Client: An arginine projects from a helix in this site, with several lysines nearby. The target is an Rrf2 family transcriptional regulator from Streptococcus, and the binder is a 63-residue minibinder.

Target sequence: MKQSVQLSDAVHIMVYITVEKDPALLKSRVIASSIQTNPSNVRKIMANLKKSGLIVTQQGKVTPQLARPAEAISLLDIFKSLPGDNHLLQVDTKTNMDCVIGANIQDTLKATYDKLQANVEKEMAEISLAQLTADLSEKAIAKDSSQEQKLSDFVQKREA

Starting binder: PSPALFDYFLRLVERAVEARRNGEIDDQEFDDAIDEIMEEAYRRGLSPDEVLELLDVGEEENQ

Predicted starting complex, target first:
């Protein structure tokens, strides 16, 4: 199974945009430094986030902003913004159709994988960007209380 | 957005790539320039798919 690093990077970008107010720190190269990826990867993820309606360009500025409140953006929304078919589990389609097992395993696993996919997507839909940002903010403050001034307002949005 | 508008931004990306290649701008200046080009492209009506296409050209190779 391929690791979903792209989802992690997309969530990282969305949380970063949620908490960061300084336009100079919202440049692709600065965000890329936070993730430890290249700026072109950040630009591609941001273009897909914009295509999905999750971020917009602030009028007259180069800076991104959320298209709607963080409470109204789900982990599922971010997941669906990624390119591709978004299937977490892939059925091997190159099985031997001349074998009774090989001829029937693909349909058997597809039914199971579709059910697992639907369950994961339901769970993702119940997790908001606000909840992720609140959890991150709480952990950051616990590690370094000086972060409270910047991050405490996001902890108050946990229930949204 | 028109093909002419896409071509305008493509030329801006290509000029930024060439400027970096020639040493006229450094990597930080290049990345900042690409950000500005892309945001202006969005503002003037290029779709995210069109911007993704511009990014592929700017990242892959200077031609």
């Amino acid at each position: 199974m391929k690791q979903s690093v792209q989802l992690s990077d997309a969530v990282h970008i969305m949380v970063y945009i949620t908490v960061e107010k300084d336009p100079a720190l919202l440049k692709s190269r600065v965000i890329a430094s936070s993730i430890q990826t290249n700026p072109s990867n950040v630009r591609k993820i941001m273009a897909n986030l914009k295509k999905s309606g999750l971020i917009v360009t602030q009028q007259g500025k180069v800076t991104p902003q959320l298209a709607r409140p963080a409470e109204a953006i789900s982990l599922l929304d971010i997941f669906k913004s990624l390119p591709g078919d978004n299937h977490l589990l892939q059925v091997d389609t190159k099985t031997n159709m001349d074998c009774v097992i090989g001829a029937n395993i693909q349909d058997t696993l597809k039914a199971t994988y579709d059910k697992l996919q639907a369950n994961v997507e339901k769970e993702m839909a119940e997790i908001s960007l606000a909840q992720l940002t609140a959890d991150l903010s709480e952990k950051a403050i616990a590690k370094d209380s000086s972060q409270e001034q910047k991050l405490s307002d996001f902890v108050q949005k946990r229930e949204a | 957005p028109s093909p002419a508008l896409f071509d305008y931004f493509l030329r801006l990306v290509e000029r930024a790539v060439e400027a970096r290649r020639n040493g006229e701008i450094d990597d930080q200046e290049f990345d900042d320039a690409i950000d500005e080009i892309m945001e202006e492209a969005y503002r003037r009506g290029l779709s995210p798919d069109e911007v993704l296409e511009l990014l592929d050209v700017g990242e892959e190779e200077n031609q």

How do they meet?

Consultant: Every structure and outcome here is computed, and none rests on measurement. The binder uses its second and third helices. That arginine, target Arg43, forms salt bridges with binder Asp31 and Asp35 and touches Ile34 and Leu55. Other binder acids pair with target Lys27, Arg29, Lys44 and Lys51. Each trial is compared with the incumbent, the best design so far.

Client: What comes of changing binder isoleucine 34 to glutamine and aspartate 35 to asparagine?

Consultant: Predicted binding is greatly reduced, so the starting design stays. Originally both second-helix residues meet target Arg43, and Asp35 also hydrogen-bonds to the side chain and backbone of target Ser28. The variant has no reliable placement. Losing either the charge or the hydrophobic contact could be responsible.

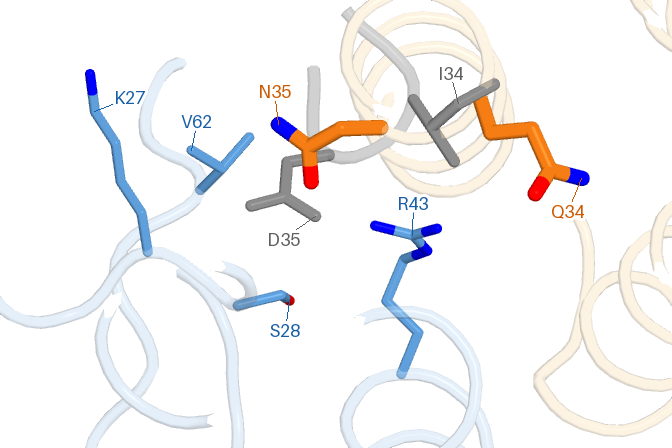
Isoleucine 34 to glutamine and aspartate 35 to asparagine, with old side chains gray, new ones orange, and target residues, including Ser28 and Arg43, blue. Each close-up shows one of several predicted models, with close polar atoms joined by dashes; a bond that most other predictions lack is treated as absent in the text.

Client: And aspartate 49 to valine, in the third helix?

Consultant: The variant underperforms in silico and is dropped. Valine still touches target Lys51 but cannot keep aspartate's salt bridge. Binder Leu52 gains contact with target Asn48, while binder Asp32 loses its bridge to target Lys27. Charge appears useful at position 49.

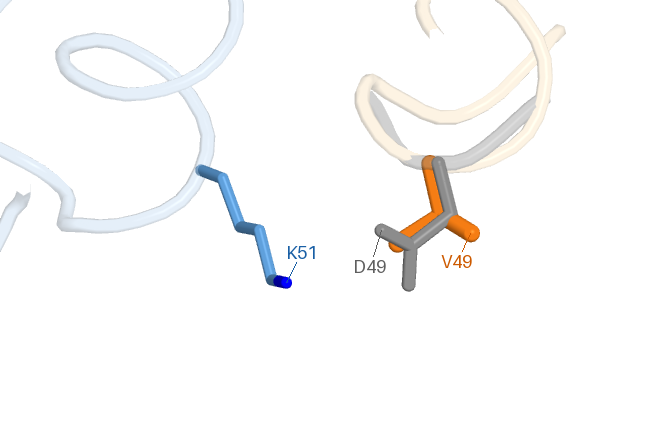
Aspartate 49 to valine, beside target Lys51.

Client: What about leucine 55 to isoleucine?

Consultant: Predicted binding is improved, and this becomes the incumbent. Either third-helix residue rests against target Arg43 and Lys44, so the contacts do not explain the gain. Branching nearer the backbone may fit the hydrocarbon stems of those side chains better.

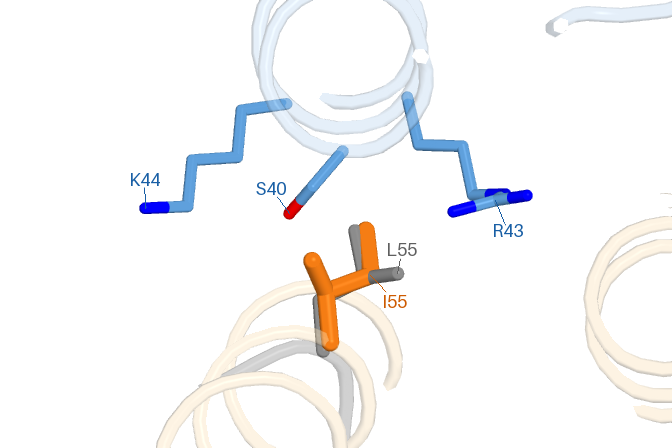
Leucine 55 to isoleucine, with target Ser40, Arg43 and Lys44.

Client: How do glutamine 28 to leucine and leucine 46 to phenylalanine fare together?

Consultant: The modelled interface deteriorates sharply, and neither is kept. Position 28, in the second helix, touches target Arg29 before and after, while loop position 46 has no lasting target contact either way. The contacts leave this loss unexplained.

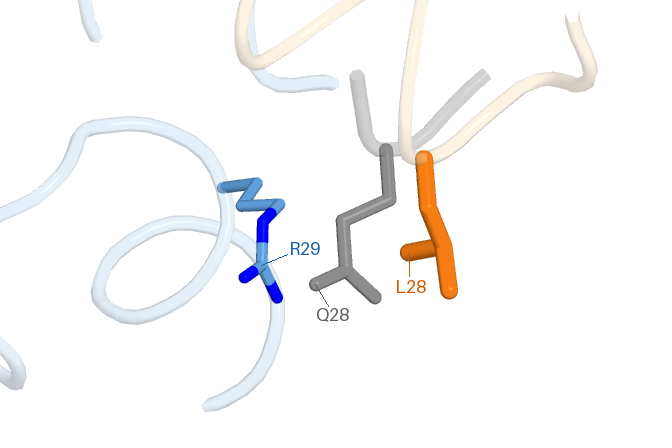
Glutamine 28 to leucine, next to target Arg29.

Client: What happens with glutamate 39 to tyrosine and glycine 58 to glutamate?

Consultant: The modelled interface improves, and both join Ile55 in the incumbent. Just before this trial, binder Glu39 touches only target Val62; tyrosine spreads across Thr57, Val62 and Thr63 in that loop. On the third helix, where glycine makes no steady contact, Glu58 adds a hydrogen bond to target Ser40 and a salt bridge to Arg43. Either mutation could offset the accompanying losses: binder Asp56's bridge to target Lys44 and binder Glu59's hydrogen bond to Ser40.

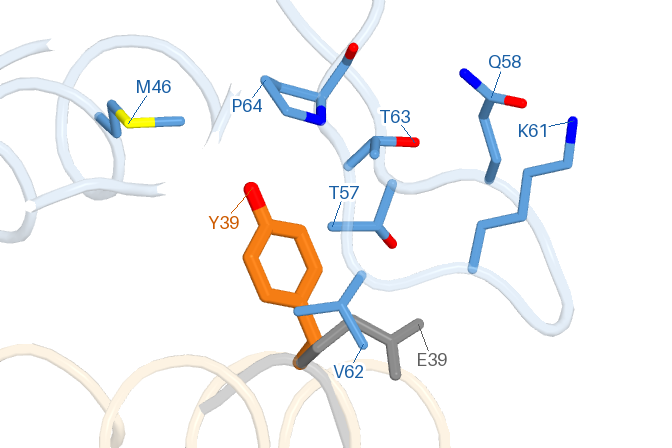
Glutamate 39 to tyrosine, with target residues including Thr57, Val62 and Thr63.

Client: Suppose the mutations are aspartate 35 to asparagine and tyrosine 42 to alanine?

Consultant: That pair underperforms badly in silico and is discarded. Asn35 hydrogen-bonds to target Ser28 and Arg43, but lacks the salt bridge and the bond to Ser28's backbone. Further along the second helix, alanine gives up tyrosine's contacts with target Lys50 and Thr57. Both trials containing Asn35 lose, which suggests aspartate matters, though neither isolates it.

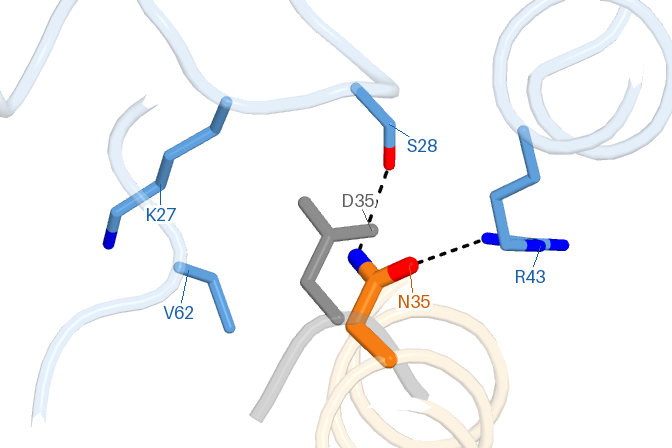
Aspartate 35 to asparagine, amid target Lys27, Ser28, Arg43 and Val62.

Client: What of aspartate 32 to lysine with glutamate 59 to threonine?

Consultant: Predicted binding is much reduced, and the incumbent holds. Binder Asp32 bridges to target Lys27 and Arg29, whereas lysine finds no stable partner. Thr59 only grazes target Ser40 and lacks glutamate's bridge to Lys44. Removing acids opposite such a positive surface probably costs electrostatic attraction.

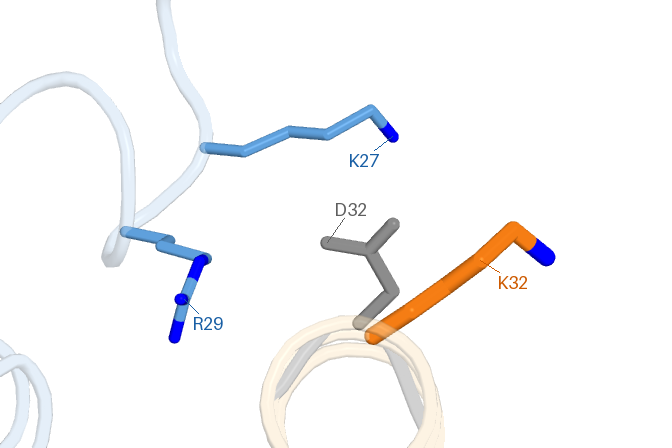
Aspartate 32 to lysine, with target Lys27 and Arg29.

Client: And tyrosine 39 to tryptophan plus proline 48 to arginine?

Consultant: The modelled interface deteriorates heavily, so both are dropped. Tryptophan loses target Thr63 but adds Met46, Lys50 and Pro64. Arg48 hydrogen-bonds to target Asn48, while neighbouring binder Asp49 loses its bridge to target Lys51. Wider contact is evidently not enough. Arginine may be unwelcome near lysines, or proline may suit this early part of the third helix, but tryptophan could also be at fault.

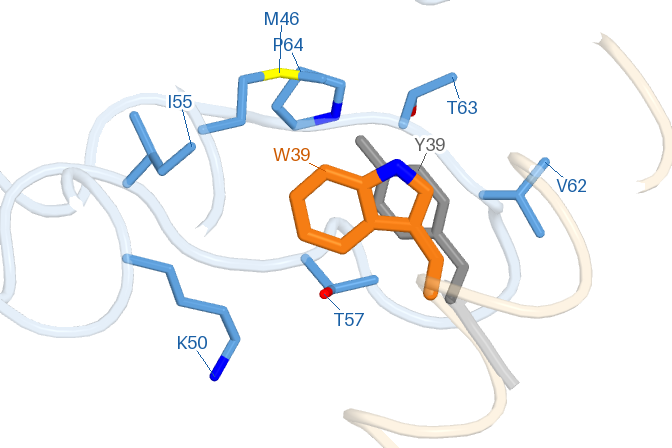
Tyrosine 39 to tryptophan, with target residues including Met46, Lys50, Thr57, Val62 and Pro64.

Client: What follows from aspartate 31 to glutamine and isoleucine 34 to alanine?

Consultant: This design outperforms the incumbent in silico and replaces it. Gln31 keeps the contacts with target Arg29 and Pro39, trading the salt bridge to Arg43 for a hydrogen bond. Ala34 scarcely reaches Arg43, but binder Met38 now lies against it. The hydrogen bond to target Ser40 passes from binder Glu58 to Glu59. A smaller residue at 34 may let the arginine settle differently, although neither mutation can be credited alone.

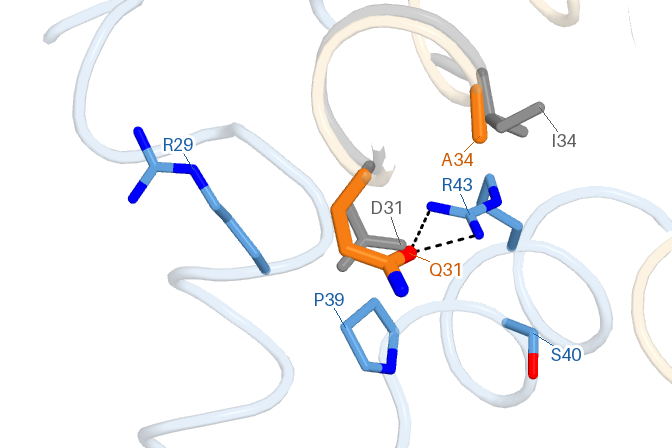
Aspartate 31 to glutamine and isoleucine 34 to alanine, near target Arg29, Pro39, Ser40 and Arg43.

Client: How does isoleucine 55 to phenylalanine do?

Consultant: Predicted binding is sharply reduced, and isoleucine stays. Where isoleucine nestles against target Arg43 and Lys44, the ring merely brushes Arg43, and binder Glu59 loses hold of target Ser40. Leucine, isoleucine and phenylalanine are all hydrophobic, so shape seems to decide among them.

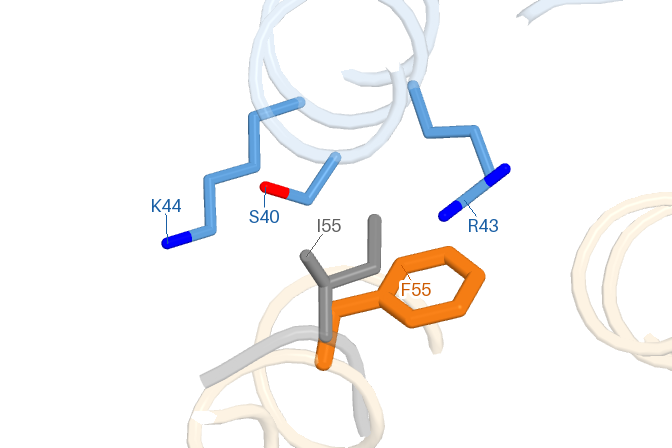
Isoleucine 55 to phenylalanine, beside target Ser40, Arg43 and Lys44.

Client: What about aspartate 49 to glutamate with glutamate 59 to arginine?

Consultant: The pair underperforms by a wide margin in silico and is set aside. Glu49 preserves the bridge to target Lys51. Arg59 still touches target Ser40, but loses the hydrogen bond there and the bridge to Lys44. That makes the charge reversal the likelier cause.

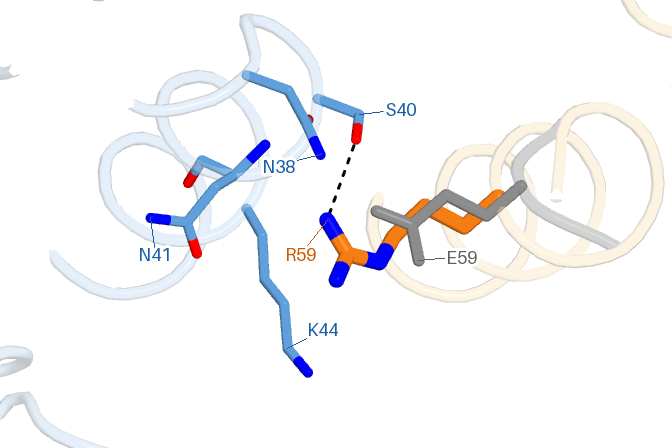
Glutamate 59 to arginine, with target Asn38, Ser40, Asn41 and Lys44.

Client: And glutamine 31 to phenylalanine alongside proline 48 to tyrosine?

Consultant: The modelled interface deteriorates markedly, leaving the incumbent in place. Phe31 still meets target Arg29 and Pro39 but cannot hydrogen-bond to Arg43, which also loses binder Met38. Tyr48 retains target Lys50 and Lys51 but not Ala47. The missing polar bond or the added bulk could each contribute.

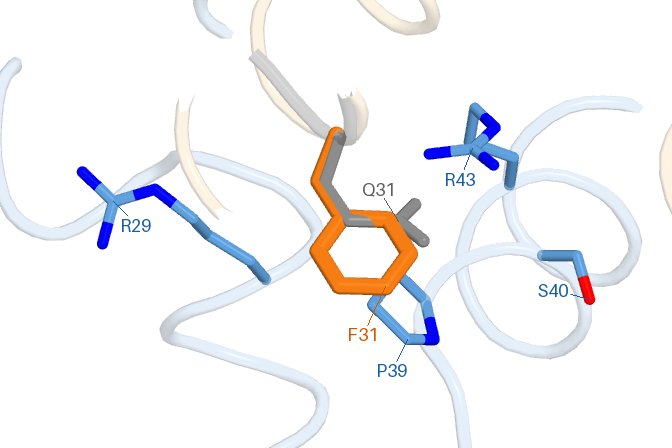
Glutamine 31 to phenylalanine, among target Arg29, Pro39, Ser40 and Arg43.

Client: What is the result of aspartate 32 to tyrosine and proline 48 to leucine?

Consultant: Predicted binding is greatly reduced, and neither carries forward. In the incumbent, Asp32 pairs with target Lys27 and Arg29, and Pro48 sits against target Ala47, Lys50 and Lys51. The variant's position is too uncertain to assign contacts, though tyrosine lacks the charge those salt bridges need.

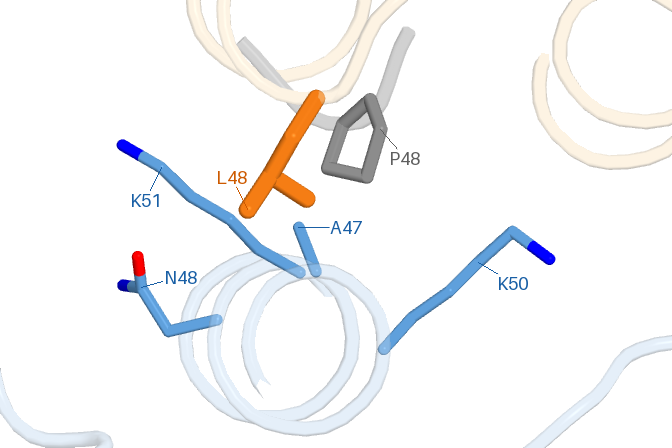
Proline 48 to leucine, overlaid on the incumbent's pose, with target Ala47, Asn48, Lys50 and Lys51.

Client: What does glutamate 58 to valine do alone?

Consultant: It underperforms severely in silico, so glutamate remains. Glu58 forms a salt bridge with target Arg43, and with valine no dependable bound arrangement emerges. Valine removes the charge and is less suited to helices, and either effect may matter.

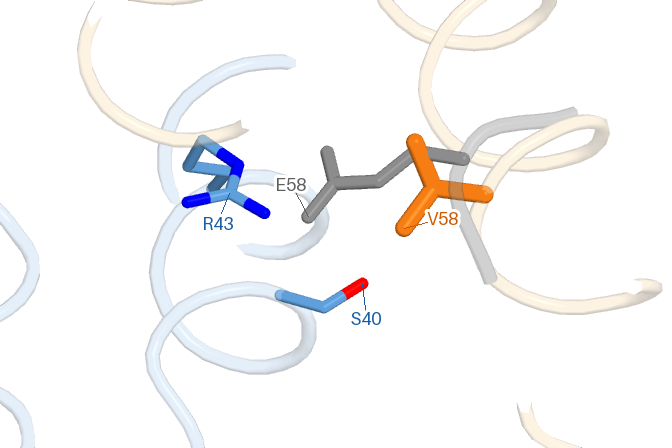
Glutamate 58 to valine, near target Ser40 and Arg43.

Client: How about isoleucine 55 to glutamate with glutamate 58 to glutamine?

Consultant: Predicted binding is strongly reduced, and the incumbent stands. The mutations replace the hydrophobic side chain against target Arg43 and Lys44 and neutralize an acid paired with Arg43. The variant cannot be placed with confidence. Apparently an acid at 55 does not substitute for that combination, even on a positive surface.

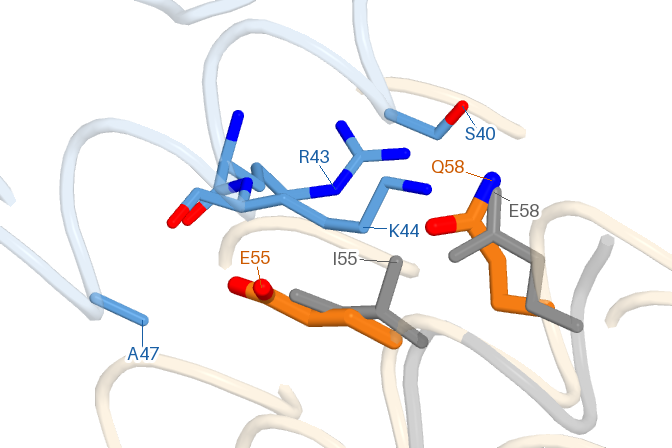
Isoleucine 55 to glutamate and glutamate 58 to glutamine, overlaid on the incumbent's pose, with target Ser40, Arg43, Lys44 and Ala47.

Client: And alanine 34 to glycine with tyrosine 42 to methionine?

Consultant: The modelled interface deteriorates substantially, and neither is adopted. Position 34 only skims target Arg43 either way. Met42 keeps target Lys50 but exchanges Thr57 for Ala47, while binder Pro48 loses touch with Lys50. Glycine may loosen the second helix, or methionine may fill the ring's place poorly.

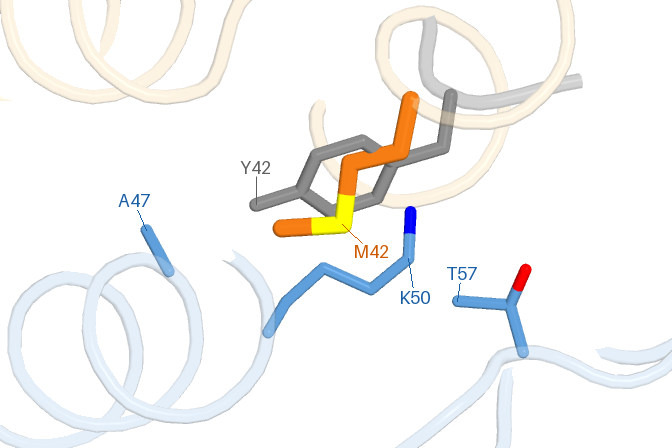
Tyrosine 42 to methionine, with target Ala47, Lys50 and Thr57.

Client: What happens on changing glutamine 31 to arginine?

Consultant: Predicted binding is greatly reduced, so glutamine is retained. Gln31 touches target Arg29 and Pro39 and hydrogen-bonds to Arg43; the variant yields no trustworthy pose. A long, positive side chain near those arginines plausibly brings repulsion or crowding.

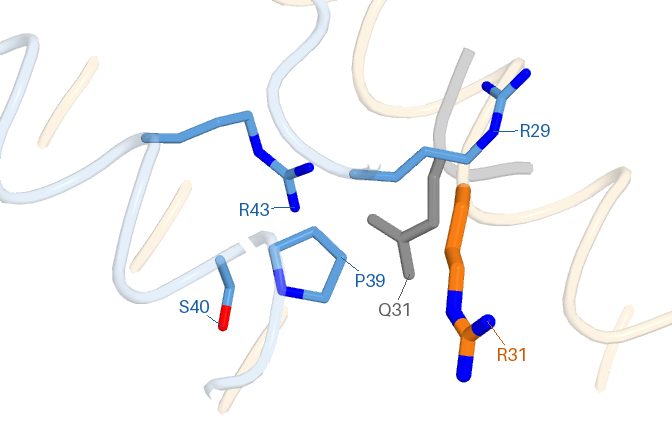
Glutamine 31 to arginine, beside target Arg29, Pro39, Ser40 and Arg43.

Client: Which design comes out best overall?

Consultant: The one combining leucine 55 to isoleucine, glutamate 39 to tyrosine, glycine 58 to glutamate, aspartate 31 to glutamine and isoleucine 34 to alanine. It far outperforms the start in silico, with a confidently predicted interface.

Final binder: PSPALFDYFLRLVERAVEARRNGEIDDQEFQDAADEIMYEAYRRGLSPDEVLELIDVEEEENQ

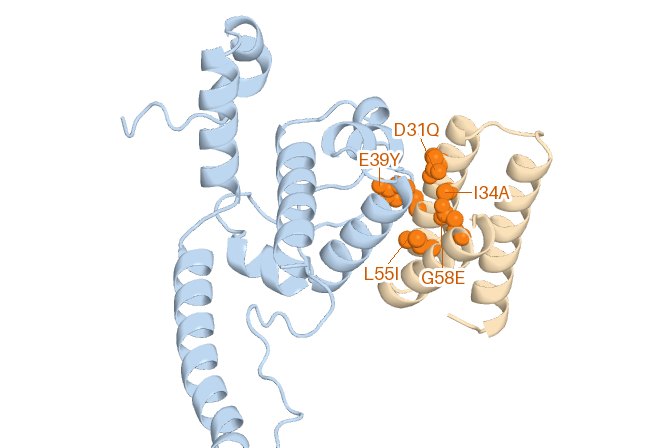
The whole final complex, with the target pale blue, the binder pale orange, and side chains that differ from the start as orange spheres.

Client: So what does this target want from a binder?

Consultant: The predictions favor well-placed acids: binder Asp32 facing target Lys27 and Arg29, Asp35 and Glu58 facing Arg43, Glu59 facing Lys44, and Asp49 facing Lys51. Around target Arg43 they also favor uncharged binder residues, namely branched, hydrophobic Ile55 and polar Gln31 paired with small Ala34, with Met38 alongside. Binder Tyr39 and Tyr42 lay aromatic rings over the target's loop and Lys50, next to compact binder Pro48.

They disfavor removing those acids, putting positive charge at 31, 32 or 59, and enlarging Ile55 or Pro48. Single mutations support the preferences at 31, 49, 55 and 58; the others rest on paired mutations or modelled contacts and are less certain.